The target is a glutamate racemase from the Terrabacteria group, an enzyme that supplies D-glutamate for the bacterial cell wall. The site is a stretch of its surface formed by several helices and the loops beside them.

Target sequence: MREPQRSRIGVFDSGVGGLTVLRELYRQLPKESILYFGDTARLPYGKRSPQVILQYVREILTWMAAEEVKMVIMACNTSSALALETVQQEFNMPILGVILPGARAAVRQGRRIGVISTPATAASNAYRHAIHEITPDALVWQMACPEFVPLIEQNRLHDPYTLEVAKGYLQPLLDADIDTLVFGCTHYRHLTPVFQQILPSHIRLVDPASHVVKAARQELEVMGLRNSEMSIATRFTVSGCPQQFAELSHQWLGFTPMVEKISLPCLSSICPQPLEIRE

The starting design is a 72-residue minibinder, two helices joined by a long loop: MDIGWLMRRLDYLMNELALYLNPDPDRPDPFSEDNIDPDIDSSPEAKARFRELVAEAREIARLYDEARRAAQ

The predicted pose of the binder on its target:
């Protein structure tokens, strides 16, 4: 039996956005070894039904369980919103999503909470529900920001248009007198300098990617699963084209990773239950 | 108890503990009463609940480790 504390942490996303969580793991938990999976062959997740997303997440988790990861972080906000609660009941390893840690951090910072996100995440109400589960009388404003991801991926962070778009999205939140702003998309950390030009300094910024890693550390601590030895290199894996993912990853990582293609187990045509490993 | 039940119980306990804890990941013992967020806890009942949650979380984690090793 291999030492379980040396097993990898699994991280998955639909694409490159989850690399924000990976960077937080490198910063906060540098001794942990990581298996990253991007489900790039099935992009975009935002157009899929909740039932399809749930099936995709089950397939990914079945594969990660077979890879013997000690924990999984669902870096994707859409997957966290639509699938986490269900799949936690179906698998025997810790599974964390980004939304609840982000919501906890927000309610510790204030009571007038703005959330910027993709339209799909906003429509799910996942942040509103998570915040109200913790603090029912918190006030929550959700702003769908469809232009941010394209501007970030086009590297237009310094374009005056990006500042004007951000002002437009943030103004209703400023009018509501928010005291806290949550980044409800993994990409939005890259716009922090833009947001800081617009927002008064008293408004607290919450990036869920940082807080899911803090939650992961606490869970590893209680389980005695922190790795104390040298980490091994991150395995970068995708369902689609490895070369395309490697090239896109450069702006997120500062280097071009070696990427391998993985074929996921197919669960949708055969079994009414996921092909999970049960004792 | 099976491994699945132990993991789901631990998830519940960690979510409850997160409502009390200072989220500083660098503290030597994150589950010490010294790490209870002072803005949340000032009552004996809250401290008693925290101690119960920590004690159970540690026991569930121990049982999970035993069950996992037995299953190989």
């Amino acid at each position: 039996m291999r030492e379980p504390q040396r097993s990898r942490i699994g991280v998955f996303d639909s694409g490159v956005g989850g690399l924000t969580v990976l960077r937080e793991l490198y910063r906060q938990l540098p001794k942990e070894s990581i298996l990253y999976f991007g489900d790039t062959a099935r992009l975009p997740y935002g157009k899929r039904s909740p039932q399809v997303i749930l099936q995709y997440v089950r397939e990914i988790l079945t594969w990660m369980a077979a890879e013997e990861v000690k924990m999984v972080i669902m870096a994707c906000n859409t997957s966290s919103a639509l699938a986490l609660e269900t799949v936690q009941q179906e698998f025997n390893m810790p599974i964390l999503g980004v939304i609840l840690p982000g919501a906890r951090a927000a309610v510790r910072q204030g009571r007038r909470i703005g959330v910027i996100s993709t339209p799909a995440t906003a429509a799910s109400n996942a942040y509103r529900h998570a915040i109200h589960e913790i603090t029912p009388d918190a006030l929550v404003w959700q702003m769908a920001c469809p232009e941010f991801v394209p501007l970030i991926e086009q590297n237009r962070l310094h374009d005056p248009y990006t500042l004007e778009v951000a002002k437009g999205y943030l103004q209703p939140l400023l009018d509501a007198d928010i005291d806290t702003l949550v980044f409800g998309c993994t990409h939005y950390r890259h716009l922090t300098p833009v947001f800081q030009q617009i927002l008064p300094s008293h408004i607290r910024l919450v990036d869920p990617a940082s807080h899911v890693v803090k939650a992961a550390r606490q869970e590893l601590e209680v389980m005695g699963l922190r790795n104390s030895e040298m980490s091994i290199a991150t395995r970068f894996t995708v369902s689609g084209c490895p070369q395309q993912f490697a090239e896109l990853s450069h702006q997120w990582l500062g280097f071009t990773p070696m990427v391998e293609k993985i074929s996921l187990p197919c669960l949708s045509s055969i079994c009414p239950q996921p092909l999970e490993i049960r004792e | 108890m099976d491994i699945g039940w132990l993991m789901r119980r631990l998830d519940y306990l960690m979510n409850e503990l997160a409502l009390y804890l200072n989220p500083d990941p660098d503290r030597p013992d994150p589950f010490s009463e010294d790490n209870i967020d002072p803005d949340i806890d000032s009552s004996p009942e809250a401290k008693a609940r925290f101690r119960e949650l920590v004690a159970e979380a540690r026991e569930i984690a121990r049982l999970y480790d035993e069950a996992r090793r037995a299953a190989q």

Every structure and outcome here is computed, so each verdict reflects a predicted interface rather than a lab measurement.

The first candidate changes Met14 to Lys and Leu19 to Glu in the binder's first helix. Neither original residue has assignable contacts, because the starting design cannot be placed reliably on the target. The result is a poorer predicted binder. It also lacks a dependable placement, so contacts cannot explain the cost of swapping two hydrophobic side chains for charged ones.

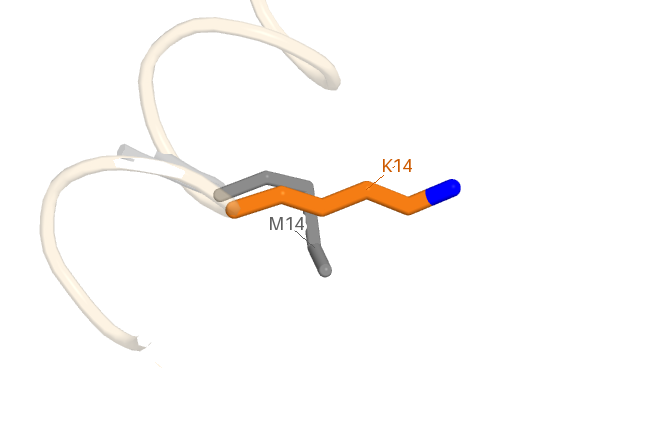
Met14 to Lys, with the old side chain gray and the new one orange; target residues, blue elsewhere, are too distant to appear. Only one of the repeated predictions is pictured each time, with dashes for its possible hydrogen bonds; only those that persist from model to model count as bonds in the text.

Next come Ser42 to Phe in the loop and Asp65 to Arg in the second helix, again with no known prior contacts. Computed binding goes up, and this becomes the current lead. Arg65 hydrogen bonds to the backbone of target Val222 and rests against Met223, while Phe42 has no consistent partner. Either substitution could be responsible.

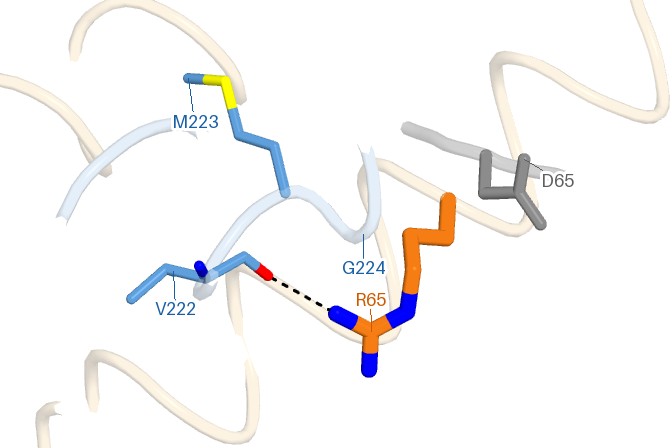
Asp65 to Arg, with target Val222, Met223 and Gly224.

Leu10 to Val shortens a first-helix side chain that lies against target Val222 and Met223. This is a predicted loss. Valine reaches only Met223, and binder Arg65 loses its hydrogen bond. Leucine probably fills this hydrophobic spot better, and it also suits a helix better than valine does.

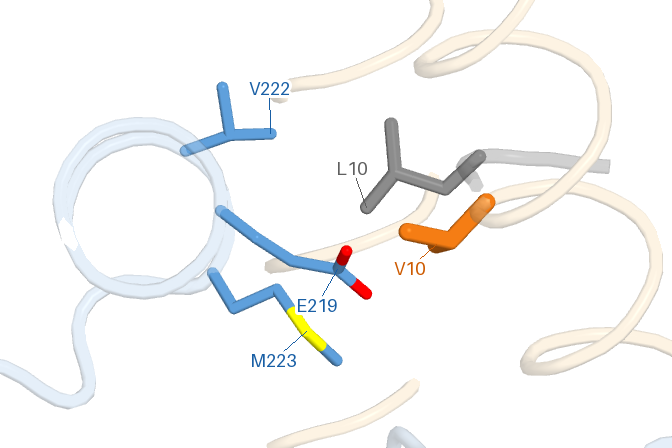
Leu10 to Val, with target Glu219, Val222 and Met223.

In the binder's loop, Asp37 to Gln replaces a residue that forms a salt bridge with target Arg108. Computed binding drops sharply, and the binder no longer settles into a credible position. A neutral amide cannot form that ion pair, which likely helps anchor the loop.

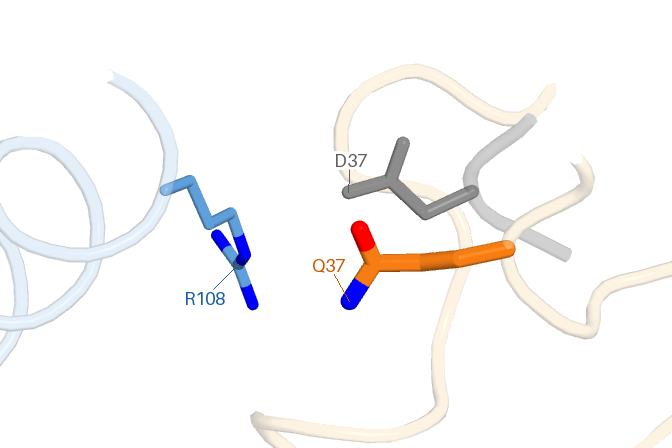
Asp37 to Gln, with target Arg108.

Another candidate pairs Met7 to Lys with Pro30 to Ile. Met7, in the first helix, covers target Asn92, Met93 and Pro94, while Pro30, in the loop, meets target Glu221 and Val222. The predicted loss is large, with no reliable placement left. Added charge or a loosened loop could be to blame, but the two cannot be separated.

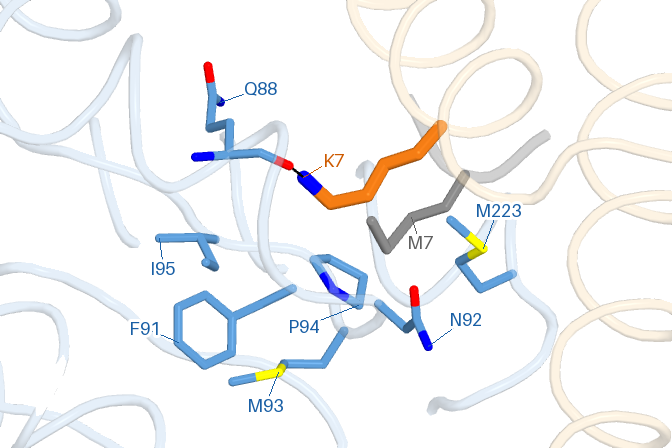
Met7 to Lys, with target Asn92, Met93, Pro94 and Met223.

Arg65 to Glu reverses the charge of the second-helix residue touching target Val222 and Met223. This candidate is a poorer predicted binder. Glu65 makes no lasting contact, and binder Arg68 leaves target Leu225. Glutamate cannot donate a hydrogen bond to a backbone carbonyl, which may matter in this lead's pose.

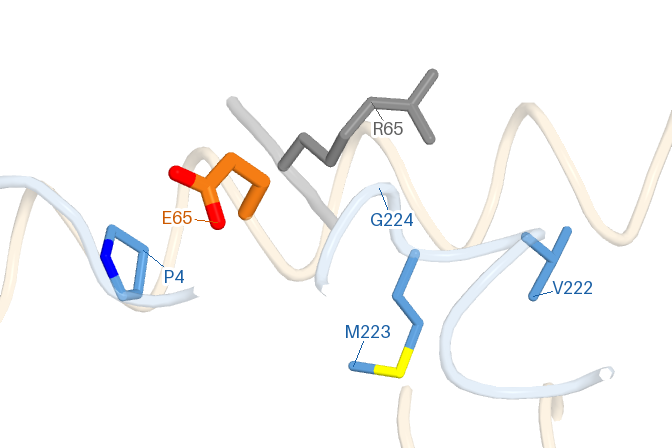
Arg65 to Glu, with target Pro4, Val222, Met223 and Gly224.

Asn22 to Asp alters a loop residue with no regular target partner. Computed binding rises greatly, making this the current lead. Asp22 leans on target Arg104 and forms salt bridges with Arg108 and Lys214. The whole binder shifts, and its Arg8 gains a hydrogen bond to target Asn92. An acid suits this basic patch, although the gain may owe as much to the new pose as to the salt bridges.

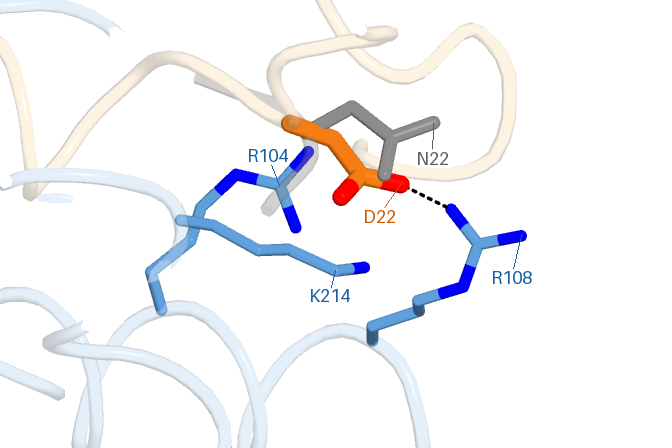
Asn22 to Asp, with target Arg104, Arg108 and Lys214.

Back in the first helix, the next substitution is Asp11 to Asn. Asp11 hydrogen bonds to target Gln88 and the Ile95 backbone, touches Pro94, and sits against Glu219, another acid. The predicted gain is large, and the substitution joins the current lead. Asn11 keeps the Pro94 contact and the Ile95 bond, and now hydrogen bonds to Glu219. An amide of similar size probably turns repulsion into attraction.

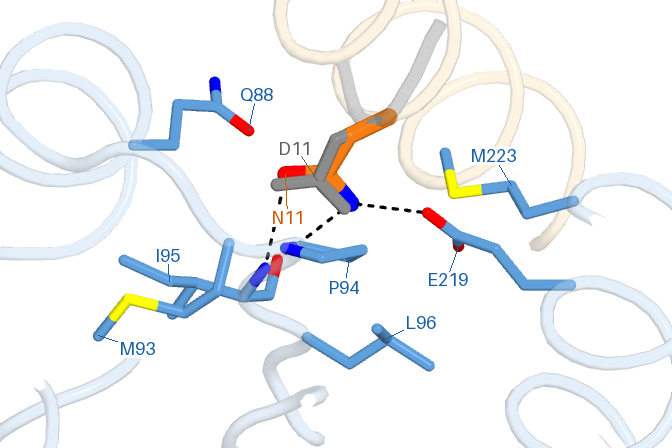
Asp11 to Asn, with target Gln88, Pro94, Ile95 and Glu219.

Asn15 to Tyr comes together with Asp26 to Tyr. Asn15, in the first helix, hydrogen bonds to target Gln88 and the Ile95 backbone, whereas loop residue Asp26 has no stable contact. The pair makes a much poorer predicted binder. Tyr15 trades those bonds for packing against target Leu84 and Leu100, and Tyr26 finds no partner. The lost bonds are a plausible cause, though neither substitution is tested alone.

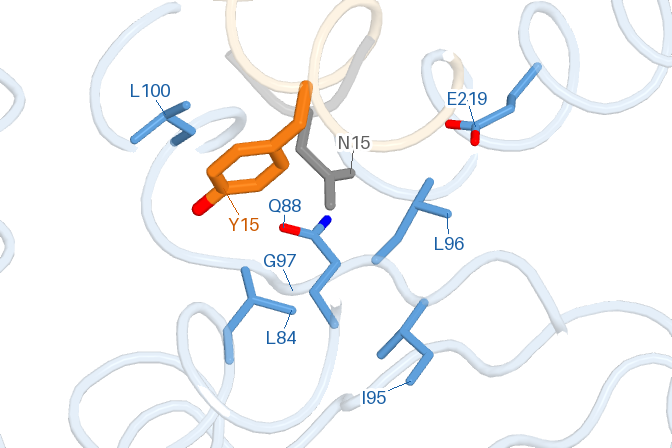
Asn15 to Tyr, with target Leu84, Gln88, Ile95 and Leu100.

Leu21 to Tyr changes a loop residue whose backbone hydrogen bonds to target Arg104. Computed binding is about the same, so the current lead stays. Tyr21 touches and hydrogen bonds to target Gln218, perhaps offsetting the loss of binder Tyr20's bond to target Glu133 and binder Asp22's salt bridge to target Arg108.

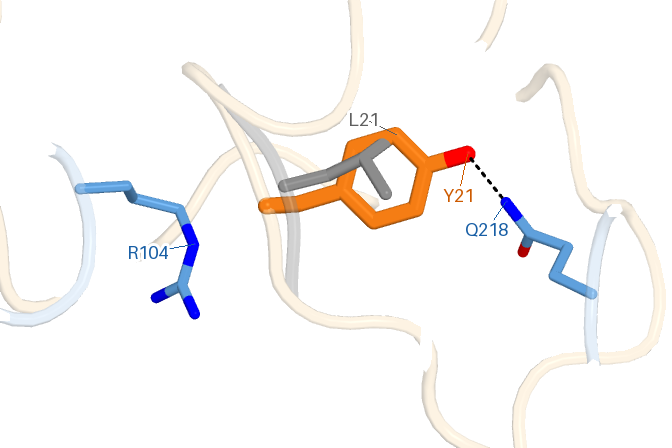
Leu21 to Tyr, with target Arg104 and Gln218.

In the second helix, Ala46 to Glu replaces a methyl group resting on target Ile134. Computed binding falls steeply. Glu46 holds no contact, and several first-helix contacts disappear too. A long, charged side chain probably fits badly against this hydrophobic surface.

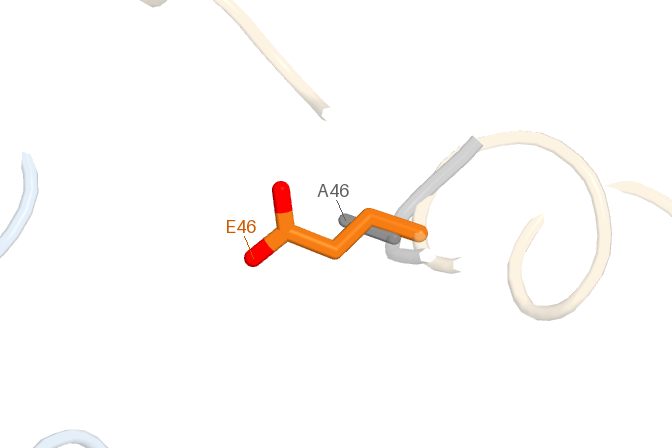
Ala46 to Glu, with no target residue near enough to draw.

Tyr12 to Gln changes a first-helix residue lying against target Gln88. A large predicted loss follows. Gln12 still touches Gln88, so the contacts do not explain it, though the ring's broad surface may matter.

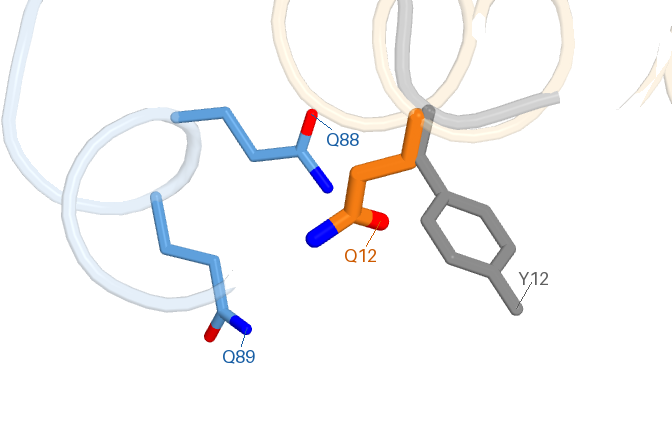
Tyr12 to Gln, with target Gln88 and Gln89.

The next candidate combines Leu10 to Ser and Leu19 to Phe in the first helix. Leu10 touches target Met223, and Leu19 nestles among target Leu100, Ala130, Glu133 and Ile134. It is a far poorer predicted binder, with no trustworthy docking arrangement. Serine may offer too little hydrophobic surface, phenylalanine may be too bulky, or both.

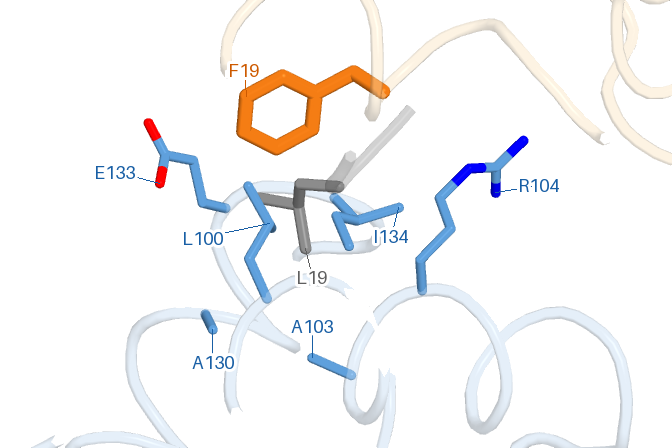
Leu19 to Phe, with target Leu100, Ala130, Glu133 and Ile134.

Met7 to Glu puts an acid where the first helix contacts target Asn92, Met93, Pro94 and Met223. Predicted binding hardly moves, and the substitution is not kept. Glu7 still reaches Pro94 and Met223, suggesting that its methylene groups supply enough packing.

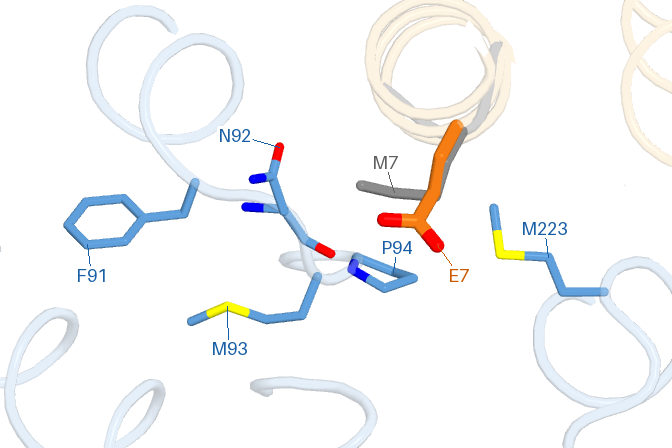
Met7 to Glu, with target Asn92, Met93, Pro94 and Met223.

Asp22 to Asn and Arg65 to Asp restore two starting residues. In the current lead, Asp22 forms salt bridges with target Arg104, Arg108 and Lys214, while Arg65 no longer has a steady partner. Computed binding is essentially unchanged, and the lead stays. Asn22 still lies against Arg104, and Asp65 grazes target Val222. Unless the two effects cancel, those salt bridges seem dispensable by now, perhaps because binder Asn11 helps hold the pose.

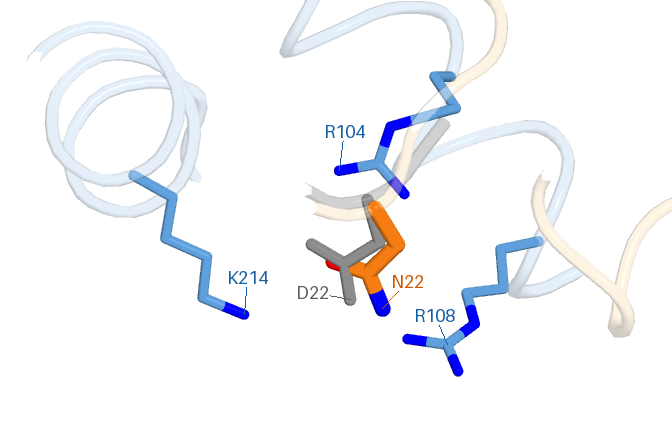
Asp22 to Asn, with target Arg104, Arg108 and Lys214.

Asp22 to Ser is then paired with Pro25 to Gln, changing the same salt-bridging residue and a loop proline that touches target Arg217. The outcome is a large predicted loss. Ser22 only brushes target Arg104 and Arg108, Gln25 scarcely reaches Lys214, and binder Ala18 loses its backbone bond to Arg104. Reduced packing or a more flexible loop could explain it.

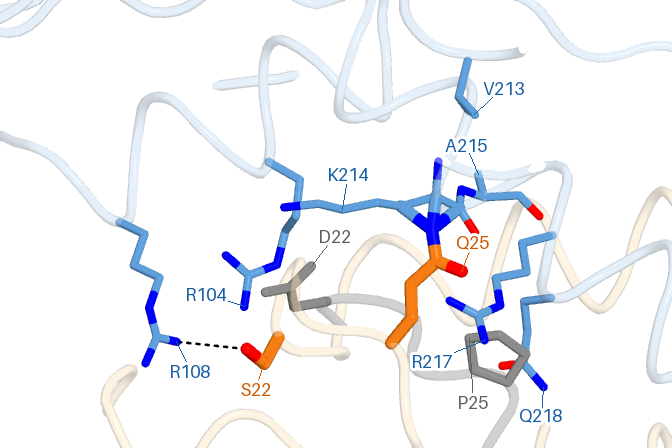
Asp22 to Ser and Pro25 to Gln, with target Arg104, Arg108, Lys214 and Arg217.

Asp26 to Trp places a large ring at a loop position with no consistent contact. Predicted binding stays level, so it is not carried forward. Trp26 spreads over target Arg217, Gln218 and Glu221, while binder Asp22 loses its salt bridges to target Arg104 and Lys214. The loop appears to exchange one set of contacts for another.

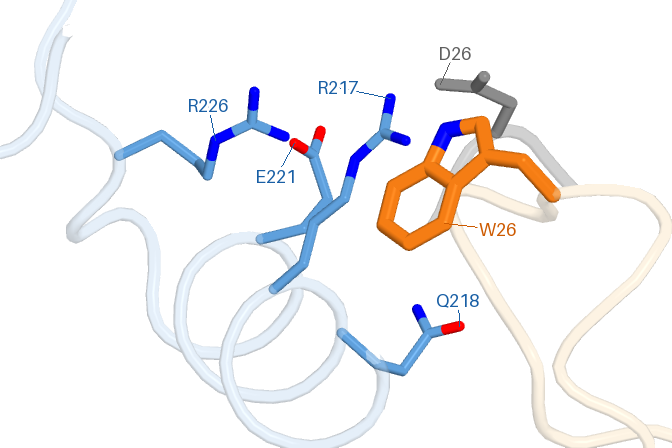
Asp26 to Trp, with target Arg217, Gln218, Glu221 and Arg226.

The best design overall is a far better predicted binder than the start and has a confidently modelled interface. It carries Asp11 to Asn, Asn22 to Asp, Ser42 to Phe and Asp65 to Arg.

Final sequence: MDIGWLMRRLNYLMNELALYLDPDPDRPDPFSEDNIDPDIDFSPEAKARFRELVAEAREIARLYREARRAAQ

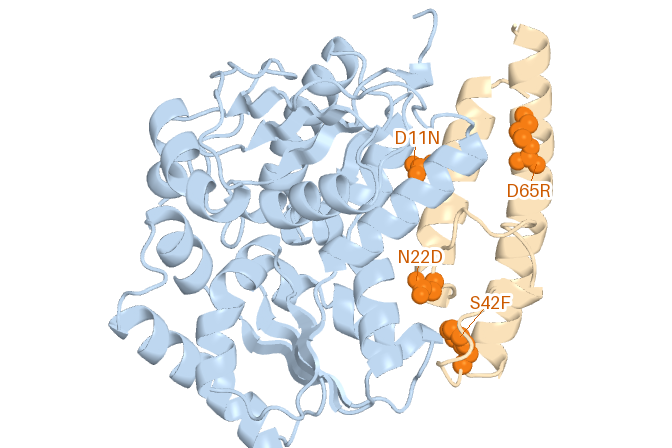
The final complex, with the target pale blue, the binder pale orange and the substituted side chains as orange spheres.

The predictions favor a first helix that mixes small amides with hydrophobic packing. Binder Asn11 and Asn15 both bond to the target's Ile95 backbone, with Asn11 also engaging Glu219. Around them, binder Leu10 covers target Met223, Tyr12 lies on target Gln88, and Leu19 fits beside target Leu100 and Ile134. That same Ile134 meets binder Phe42 and Ala46, the latter apparently best kept small.

In the loop, the models favor acids facing target Arg104, Arg108 and Lys214. Binder Asp37 looks especially important, while Asp22 helps when introduced but later seems replaceable by asparagine. They disfavor an acid at binder position 11 or 46, a shorter side chain at 10, and glutamine at 12 or 37. Position 7 tolerates glutamate, and aromatic rings at 21 or 26 can add contacts without improving predicted binding.